# Designing a nanobody against an HPt domain-containing protein

Target, an HPt domain-containing protein from Aurantimonas manganoxydans: MVSLAHSLPDDAFPPAGEGALRSPSGQRPIDLVHLARQTAGDRSLEREVLGLFVRHLQLVGVRLETAGGLELRQIAHTLKGACRNVGAFPLADAAEASERSGFDAASLAALRAEVDETLGFVTRLAR

Starting nanobody (both chains are numbered sequentially): DVQLVESGGGLVQPGGSLRLSCAYSGSFPILSKMDWYRQAPGKERELVAGIFIVAFLGADSTNYADSVKGRFTISRDSAKNTVYLQMNSLKPEDTAVYYCNAKLYRGDEKYDYWGQGTQVTVSS

Computed backbone of the complex, before any changes:
Amino acid sequence: MVSLAHSLPDDAFPPAGEGALRSPSGQRPIDLVHLARQTAGDRSLEREVLGLFVRHLQLVGVRLETAGGLELRQIAHTLKGACRNVGAFPLADAAEASERSGFDAASLAALRAEVDETLGFVTRLAR
Amino acid sequence: DVQLVESGGGLVQPGGSLRLSCAYSGSFPILSKMDWYRQAPGKERELVAGIFIVAFLGADSTNYADSVKGRFTISRDSAKNTVYLQMNSLKPEDTAVYYCNAKLYRGDEKYDYWGQGTQVTVSS
Repeated sequence: MVSLAHSLPDDAFPPAGEGALRSPSGQRPIDLVHLARQTAGDRSLEREVLGLFVRHLQLVGVRLETAGGLELRQIAHTLKGACRNVGAFPLADAAEASERSGFDAASLAALRAEVDETLGFVTRLAR
Repeated sequence: DVQLVESGGGLVQPGGSLRLSCAYSGSFPILSKMDWYRQAPGKERELVAGIFIVAFLGADSTNYADSVKGRFTISRDSAKNTVYLQMNSLKPEDTAVYYCNAKLYRGDEKYDYWGQGTQVTVSS
């Protein structure tokens, strides 16, 4: 599945020639400097936080398949806060974008893709 | 500022049970760790059980020393600002002063607080 977040440039596409899609930033799924600061360099705490975050993302992924209405708002609100504390800023932004759009199909697809991207990244770090 | 007050220690026979309490005051940040340590006479202080409190995930993670796994349980009641250590199947080697410790993570700083300790004596 292709993330629509990467296909939404700022302005209109040029009508002719080589249409240029803006590359996403080189931002990693988690800002590891931020995480280290939040945990005061405590490596055992970092490991526990990341482990709990993996479980959180797994549950979010499952819940997003069936959620609507109030549950979607709850998921996005909680996810946004958790991500900002851990340093998963692209995922926090995707959750916020979904809230602002009223959870339209495009933003939800982008959100699910970003959850998967972030989960893959964190799972490799937790080894 | 944070204060920790332990209670629940005492004298108990082998095989008995005690529940220690650590009441805390002050505002805890969204990321903290509460531990129980113990120190027997002539021994170094050792970690017994710990609980990582990751409030921004609504989750806790617990860990135990191998010598107490299956016998001791750490738990938290946030409404009462209290962490508990349930100690079952007590043995004479569990005799020690038990200390509550809190590590609070605020921004990029860590603050470390200790209680005064409570004596646990397991003797026939």

Every structure and effect described here comes from computer prediction, not measurement.

## S32N

Does S32N make a worse binder than the baseline, our best design so far?

Result: Yes, it is predicted to bind worse. The binder's S32, in CDR1, has no consistent contact with the target, yet with asparagine the complex cannot be modelled reliably. Lost contacts do not explain this, and the starting design remains the baseline.

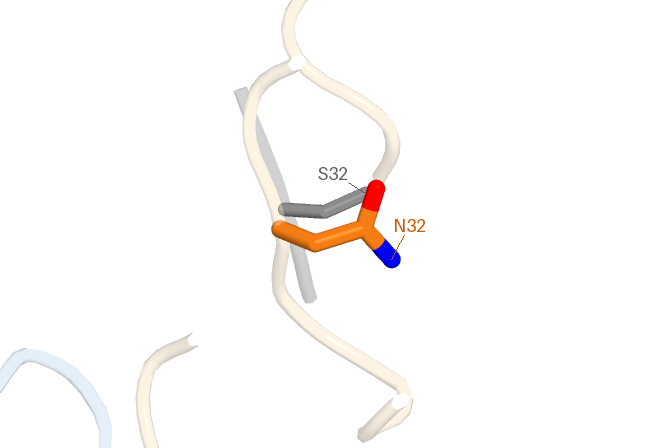
S32N, with no target residue near enough to draw; close-ups show the old side chain in gray, the new in orange and target residues in blue. These views use one predicted model apiece and draw its polar contacts as dashes; the description keeps to bonds found in a majority of the models.

## L57V

Does L57V weaken or strengthen the binder's grip?

Result: It weakens the predicted grip. L57, in CDR2, rests against the target's helical residues L52, F53 and H56. Valine yields no dependable binding arrangement, perhaps because it is too short to fill that largely hydrophobic patch. Leucine stays.

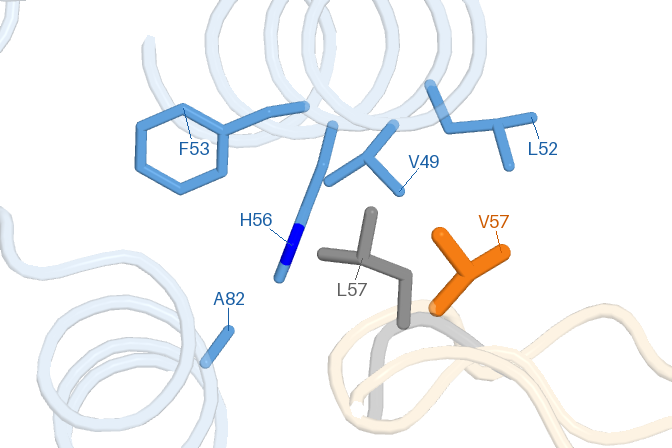
L57V near target residues L52, F53 and H56.

## G107N

Does G107N improve the fit at the interface?

Result: No, predicted binding is essentially unchanged. G107, in CDR3, only grazes the target's R37 and Q38, and asparagine makes no lasting contact. There seems little to gain or lose here, and the baseline keeps glycine.

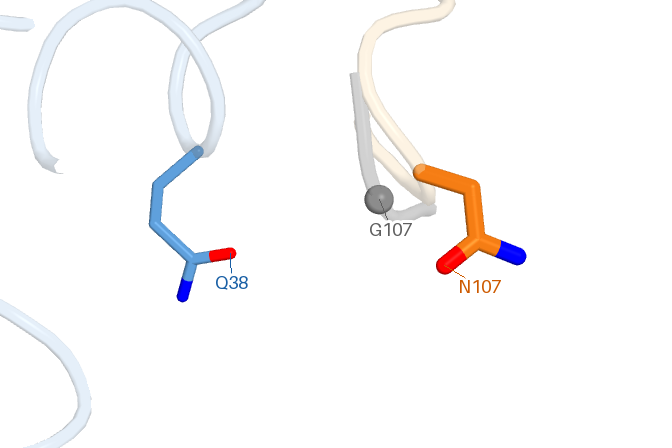
G107N beside target residue Q38.

## F52D

Does the F52D variant hold onto the target as well as the baseline?

Result: No, it is expected to hold on less well. The binder's F52, in CDR2, lies against the target's L45 and E48. Aspartate would put a negative charge beside that glutamate, and repulsion may be why the model finds no convincing placement. The substitution is dropped.

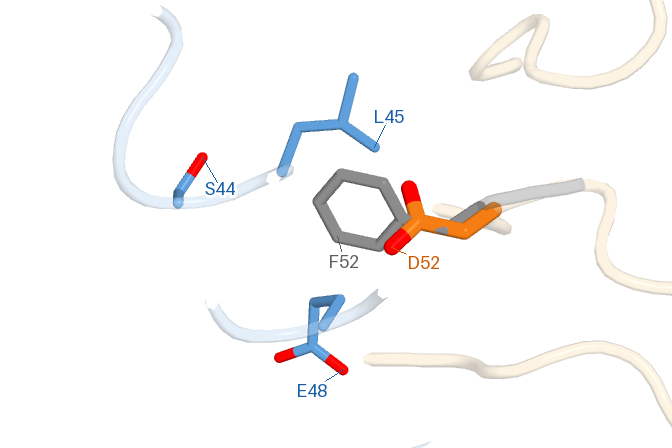
F52D, overlaid on the baseline pose, near target residues S44, L45 and E48.

## Y105R

Is the nanobody a worse binder after Y105R?

Result: Yes, its computed binding is worse. Y105, in CDR3, nestles against the target's T39, A40, D42 and L45 and hydrogen bonds to D42. Arginine could in principle pair with that aspartate, but the modelled complex becomes uncertain. A flexible, charged chain probably cannot replace the ring's fit, so tyrosine stays.

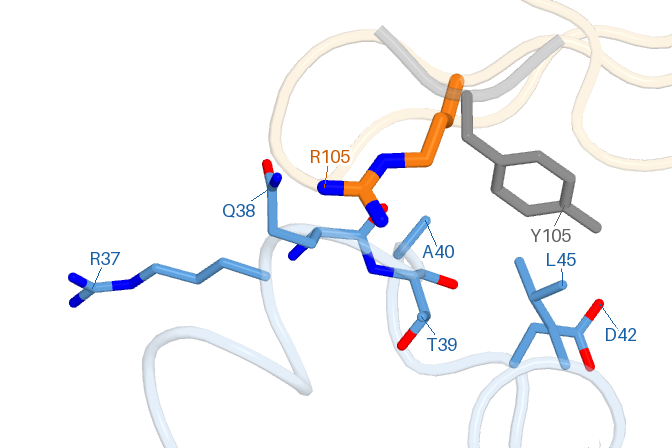
Y105R, overlaid on the baseline pose, near target residues T39, A40, D42 and L45.

## G58S

Which way does G58S move the binder's grip, if at all?

Result: The predicted grip weakens. The binder's G58 has no regular partner on the target, so contacts do not explain why serine leaves the binding arrangement in doubt. Glycine permits unusual backbone angles, which CDR2 may need to position neighboring L57. The baseline is unchanged.

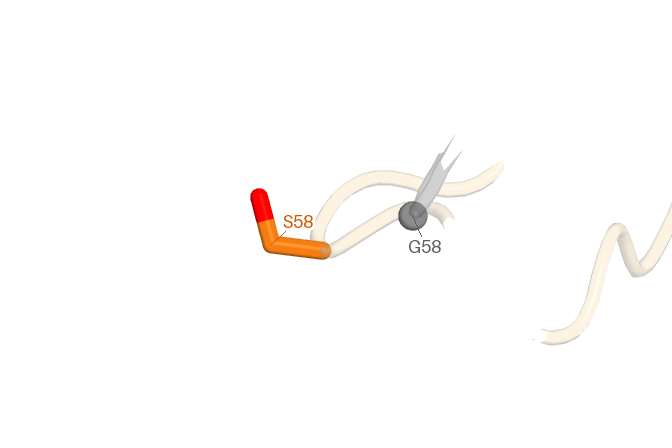
G58S, overlaid on the baseline pose, with no target residue near enough to draw.

## I30K

Does I30K make the two surfaces a better match?

Result: Yes, predicted binding improves greatly. I30, in CDR1, leans on the target's N85. Lysine preserves that contact and adds a hydrogen bond to N85, while the binder's F56 loses touch with the target's A82. A polar side chain plausibly suits the asparagine better than a purely hydrophobic one. This design becomes the baseline.

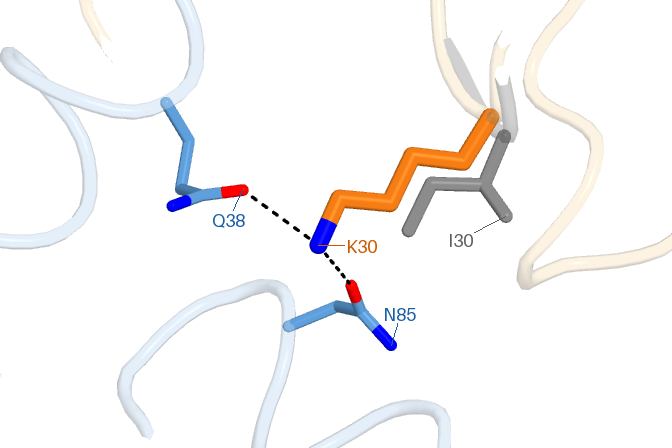
I30K near target residues Q38 and N85.

## K30N

With K30N, does the binder still hold on as well?

Result: Yes, about as well in the prediction. Asparagine gives up the hydrogen bond and only brushes the target's N85, while the binder's F56 regains its contact with target A82. The earlier gain may therefore owe more to replacing isoleucine with a polar residue than to that particular bond. The baseline keeps K30.

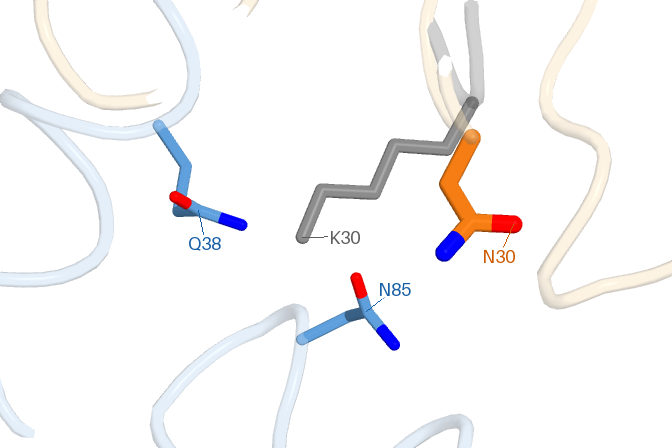
K30N near target residues Q38 and N85.

## Y105L

Does Y105L leave us with a poorer binder than the baseline?

Result: Yes, it is predicted to bind far worse, with no trustworthy placement on the target. Leucine is hydrophobic, but lacks the flat ring that covers the target's T39, A40 and L45 and the hydroxyl that bonds to D42. Together with Y105R, this suggests that the site favors tyrosine's combination of shape and polarity. Y105 is retained.

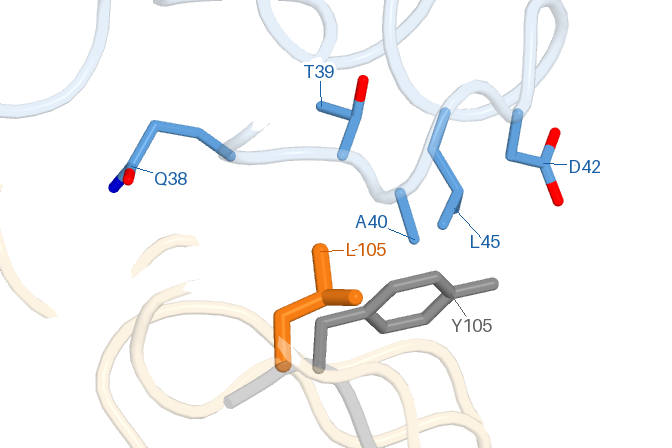
Y105L near target residues T39, A40, D42 and L45.

## F56L

Does F56L loosen or tighten the hold on the target?

Result: It loosens the predicted hold sharply. F56, in CDR2, sits against the target's helical residues N85 and V86. With leucine, no reliable complex emerges, which suggests that hydrophobicity alone is insufficient and the broad ring matters. Phenylalanine stays.

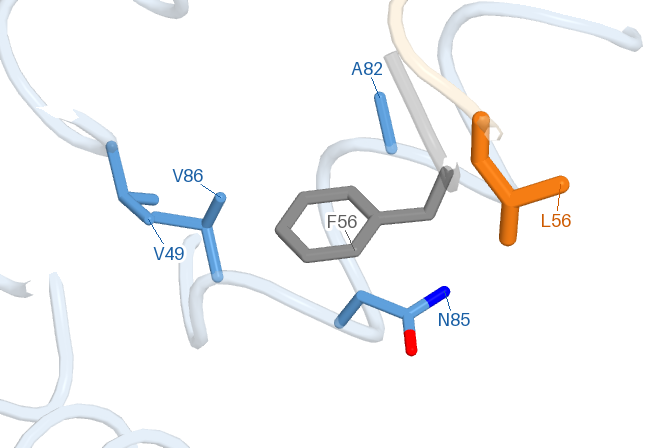
F56L, overlaid on the baseline pose, near target residues V49, A82, N85 and V86.

## L31K

Does L31K improve complementarity with the target?

Result: No, computed binding becomes much worse. In the current baseline, CDR1's L31 is tucked against the target's T39, L45 and V49. Lysine would bring a charge into this mostly nonpolar spot, a likely reason the variant cannot be placed with confidence. Neighboring binder positions 30 and 31 seem to need different chemistry, and L31 is kept.

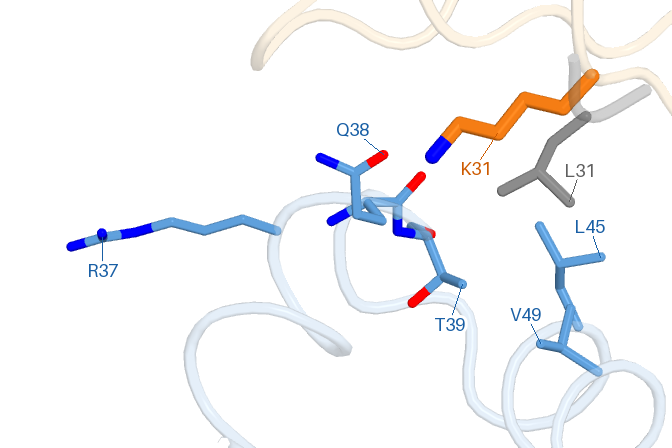
L31K, overlaid on the baseline pose, near target residues T39, L45 and V49.

## K110G

Does the K110G variant keep as firm a hold as the baseline?

Result: No, its predicted hold is weaker. K110, in CDR3, lightly touches the target's A40 and D42, whereas glycine only skims A40. Such faint contacts explain little, though losing a positive charge near D42 or making the loop more flexible could contribute. Lysine stays.

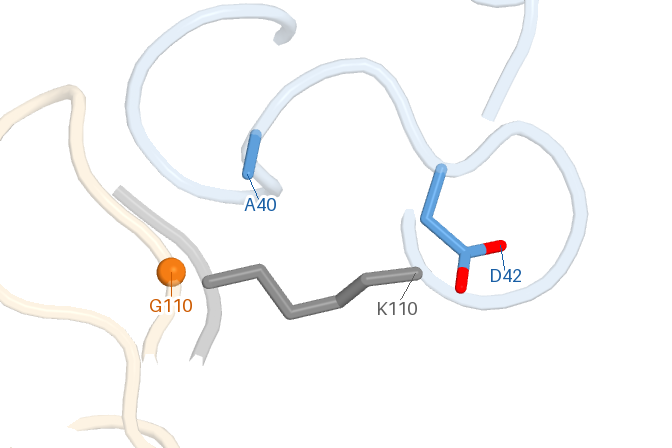
K110G near target residues A40 and D42.

## L57M

Is the binder worse off with L57M?

Result: Yes, it is expected to bind worse. Methionine still meets the target's L52 and F53 but loses leucine's contact with H56. Since both the shorter valine and the longer, unbranched methionine fall behind, this patch appears to select for shape as well as hydrophobicity. L57 remains.

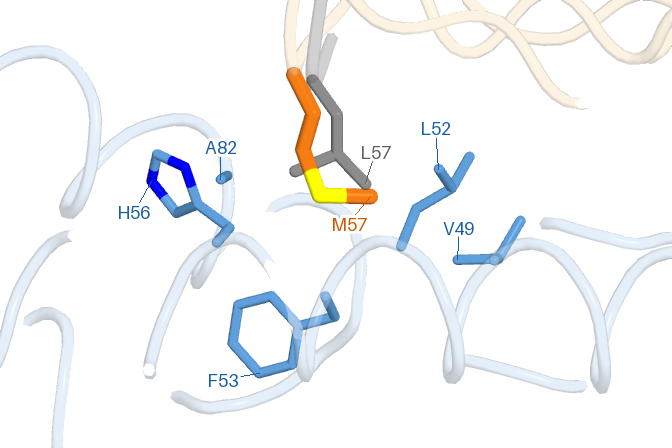
L57M near target residues L52, F53 and H56.

## F52D with K30 present

On the baseline carrying K30, does F52D strengthen or weaken the grip?

Result: It greatly weakens the predicted grip. The ring's contacts with the target's L45 and E48 again give way to an uncertain binding arrangement. Repulsion from E48 remains a plausible cause, and the substitution is not kept.

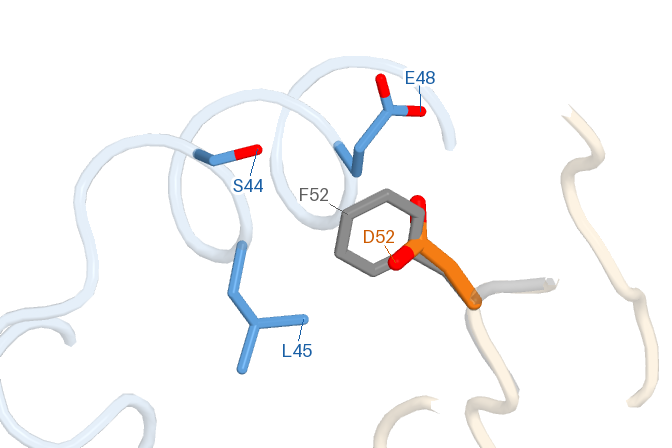
F52D, overlaid on the baseline pose, near target residues S44, L45 and E48.

## F52S

Does F52S give a better fit to the target?

Result: Yes, modelled binding improves greatly. Serine trades the ring's packing against the target's L45 and E48 for a hydrogen bond to E48. Elsewhere, the binder's K33 now meets target L45 and its F56 reaches target V49, while its Y105 stops packing against D42 but keeps the hydrogen bond.

A small, neutral donor seems to suit E48 and may let the surrounding residues settle closer. Because serine and aspartate both remove the ring, aspartate's predicted penalty more likely comes from its charge. This design becomes the baseline.

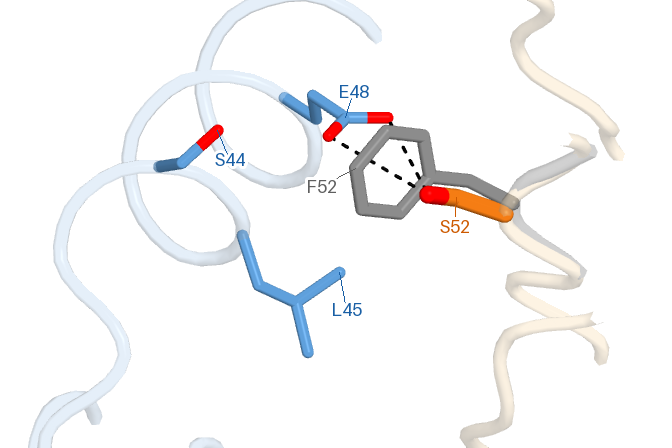
F52S near target residues S44, L45 and E48.

## F56P

After F56P, does the binder still cling to the target as well?

Result: No, it is predicted to hold on far less well. The binder's F56 now spans the target's V49, N85 and V86, and proline gives no credible model of the complex. It removes the aromatic surface, as leucine does, and may also distort CDR2. F56 is kept.

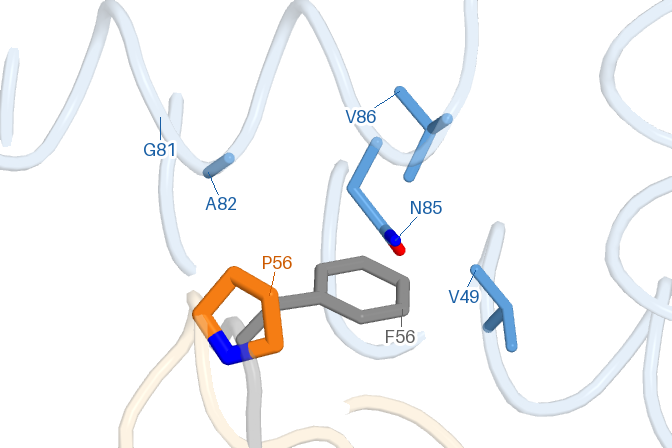
F56P near target residues V49, N85 and V86.

## The resulting design

The best design overall is I30K+F52S. It is predicted to bind far better than the starting nanobody, and its interface is modelled with confidence.

Its sequence: DVQLVESGGGLVQPGGSLRLSCAYSGSFPKLSKMDWYRQAPGKERELVAGISIVAFLGADSTNYADSVKGRFTISRDSAKNTVYLQMNSLKPEDTAVYYCNAKLYRGDEKYDYWGQGTQVTVSS

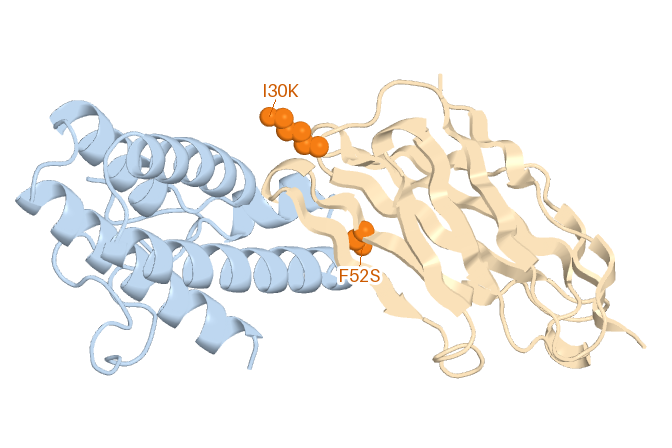
The whole final complex, with the target pale blue, the binder pale orange and the side chains that differ from the start as orange spheres.

## What this target wants from a binder

The predictions favor well-fitted hydrophobic side chains against the target's helices: binder L31 on T39 and L45, F56 on V49, N85 and V86, and L57 on L52, F53 and H56. The binder's V54 and A59 also cover target L52, though neither is varied here.

Around that core, they favor polar partners. Binder Y105 bonds to target D42 while its ring packs nearby, and a small, neutral S52 joins framework residue S61 in bonding to target E48. Two further untested binder residues take part: K33 forms a salt bridge with target D42, and D108 rests on target R37. At binder position 30, lysine and asparagine fare similarly, and K30 is not among the final model's main contacts, so polarity may matter more than any single bond.

The predictions argue against a negative charge at binder position 52, lysine at 31, removing the rings at 56 and 105, and reshaping L57. They also favor keeping the binder's S32, G58 and K110, where substitutions lower predicted binding despite little or no direct contact.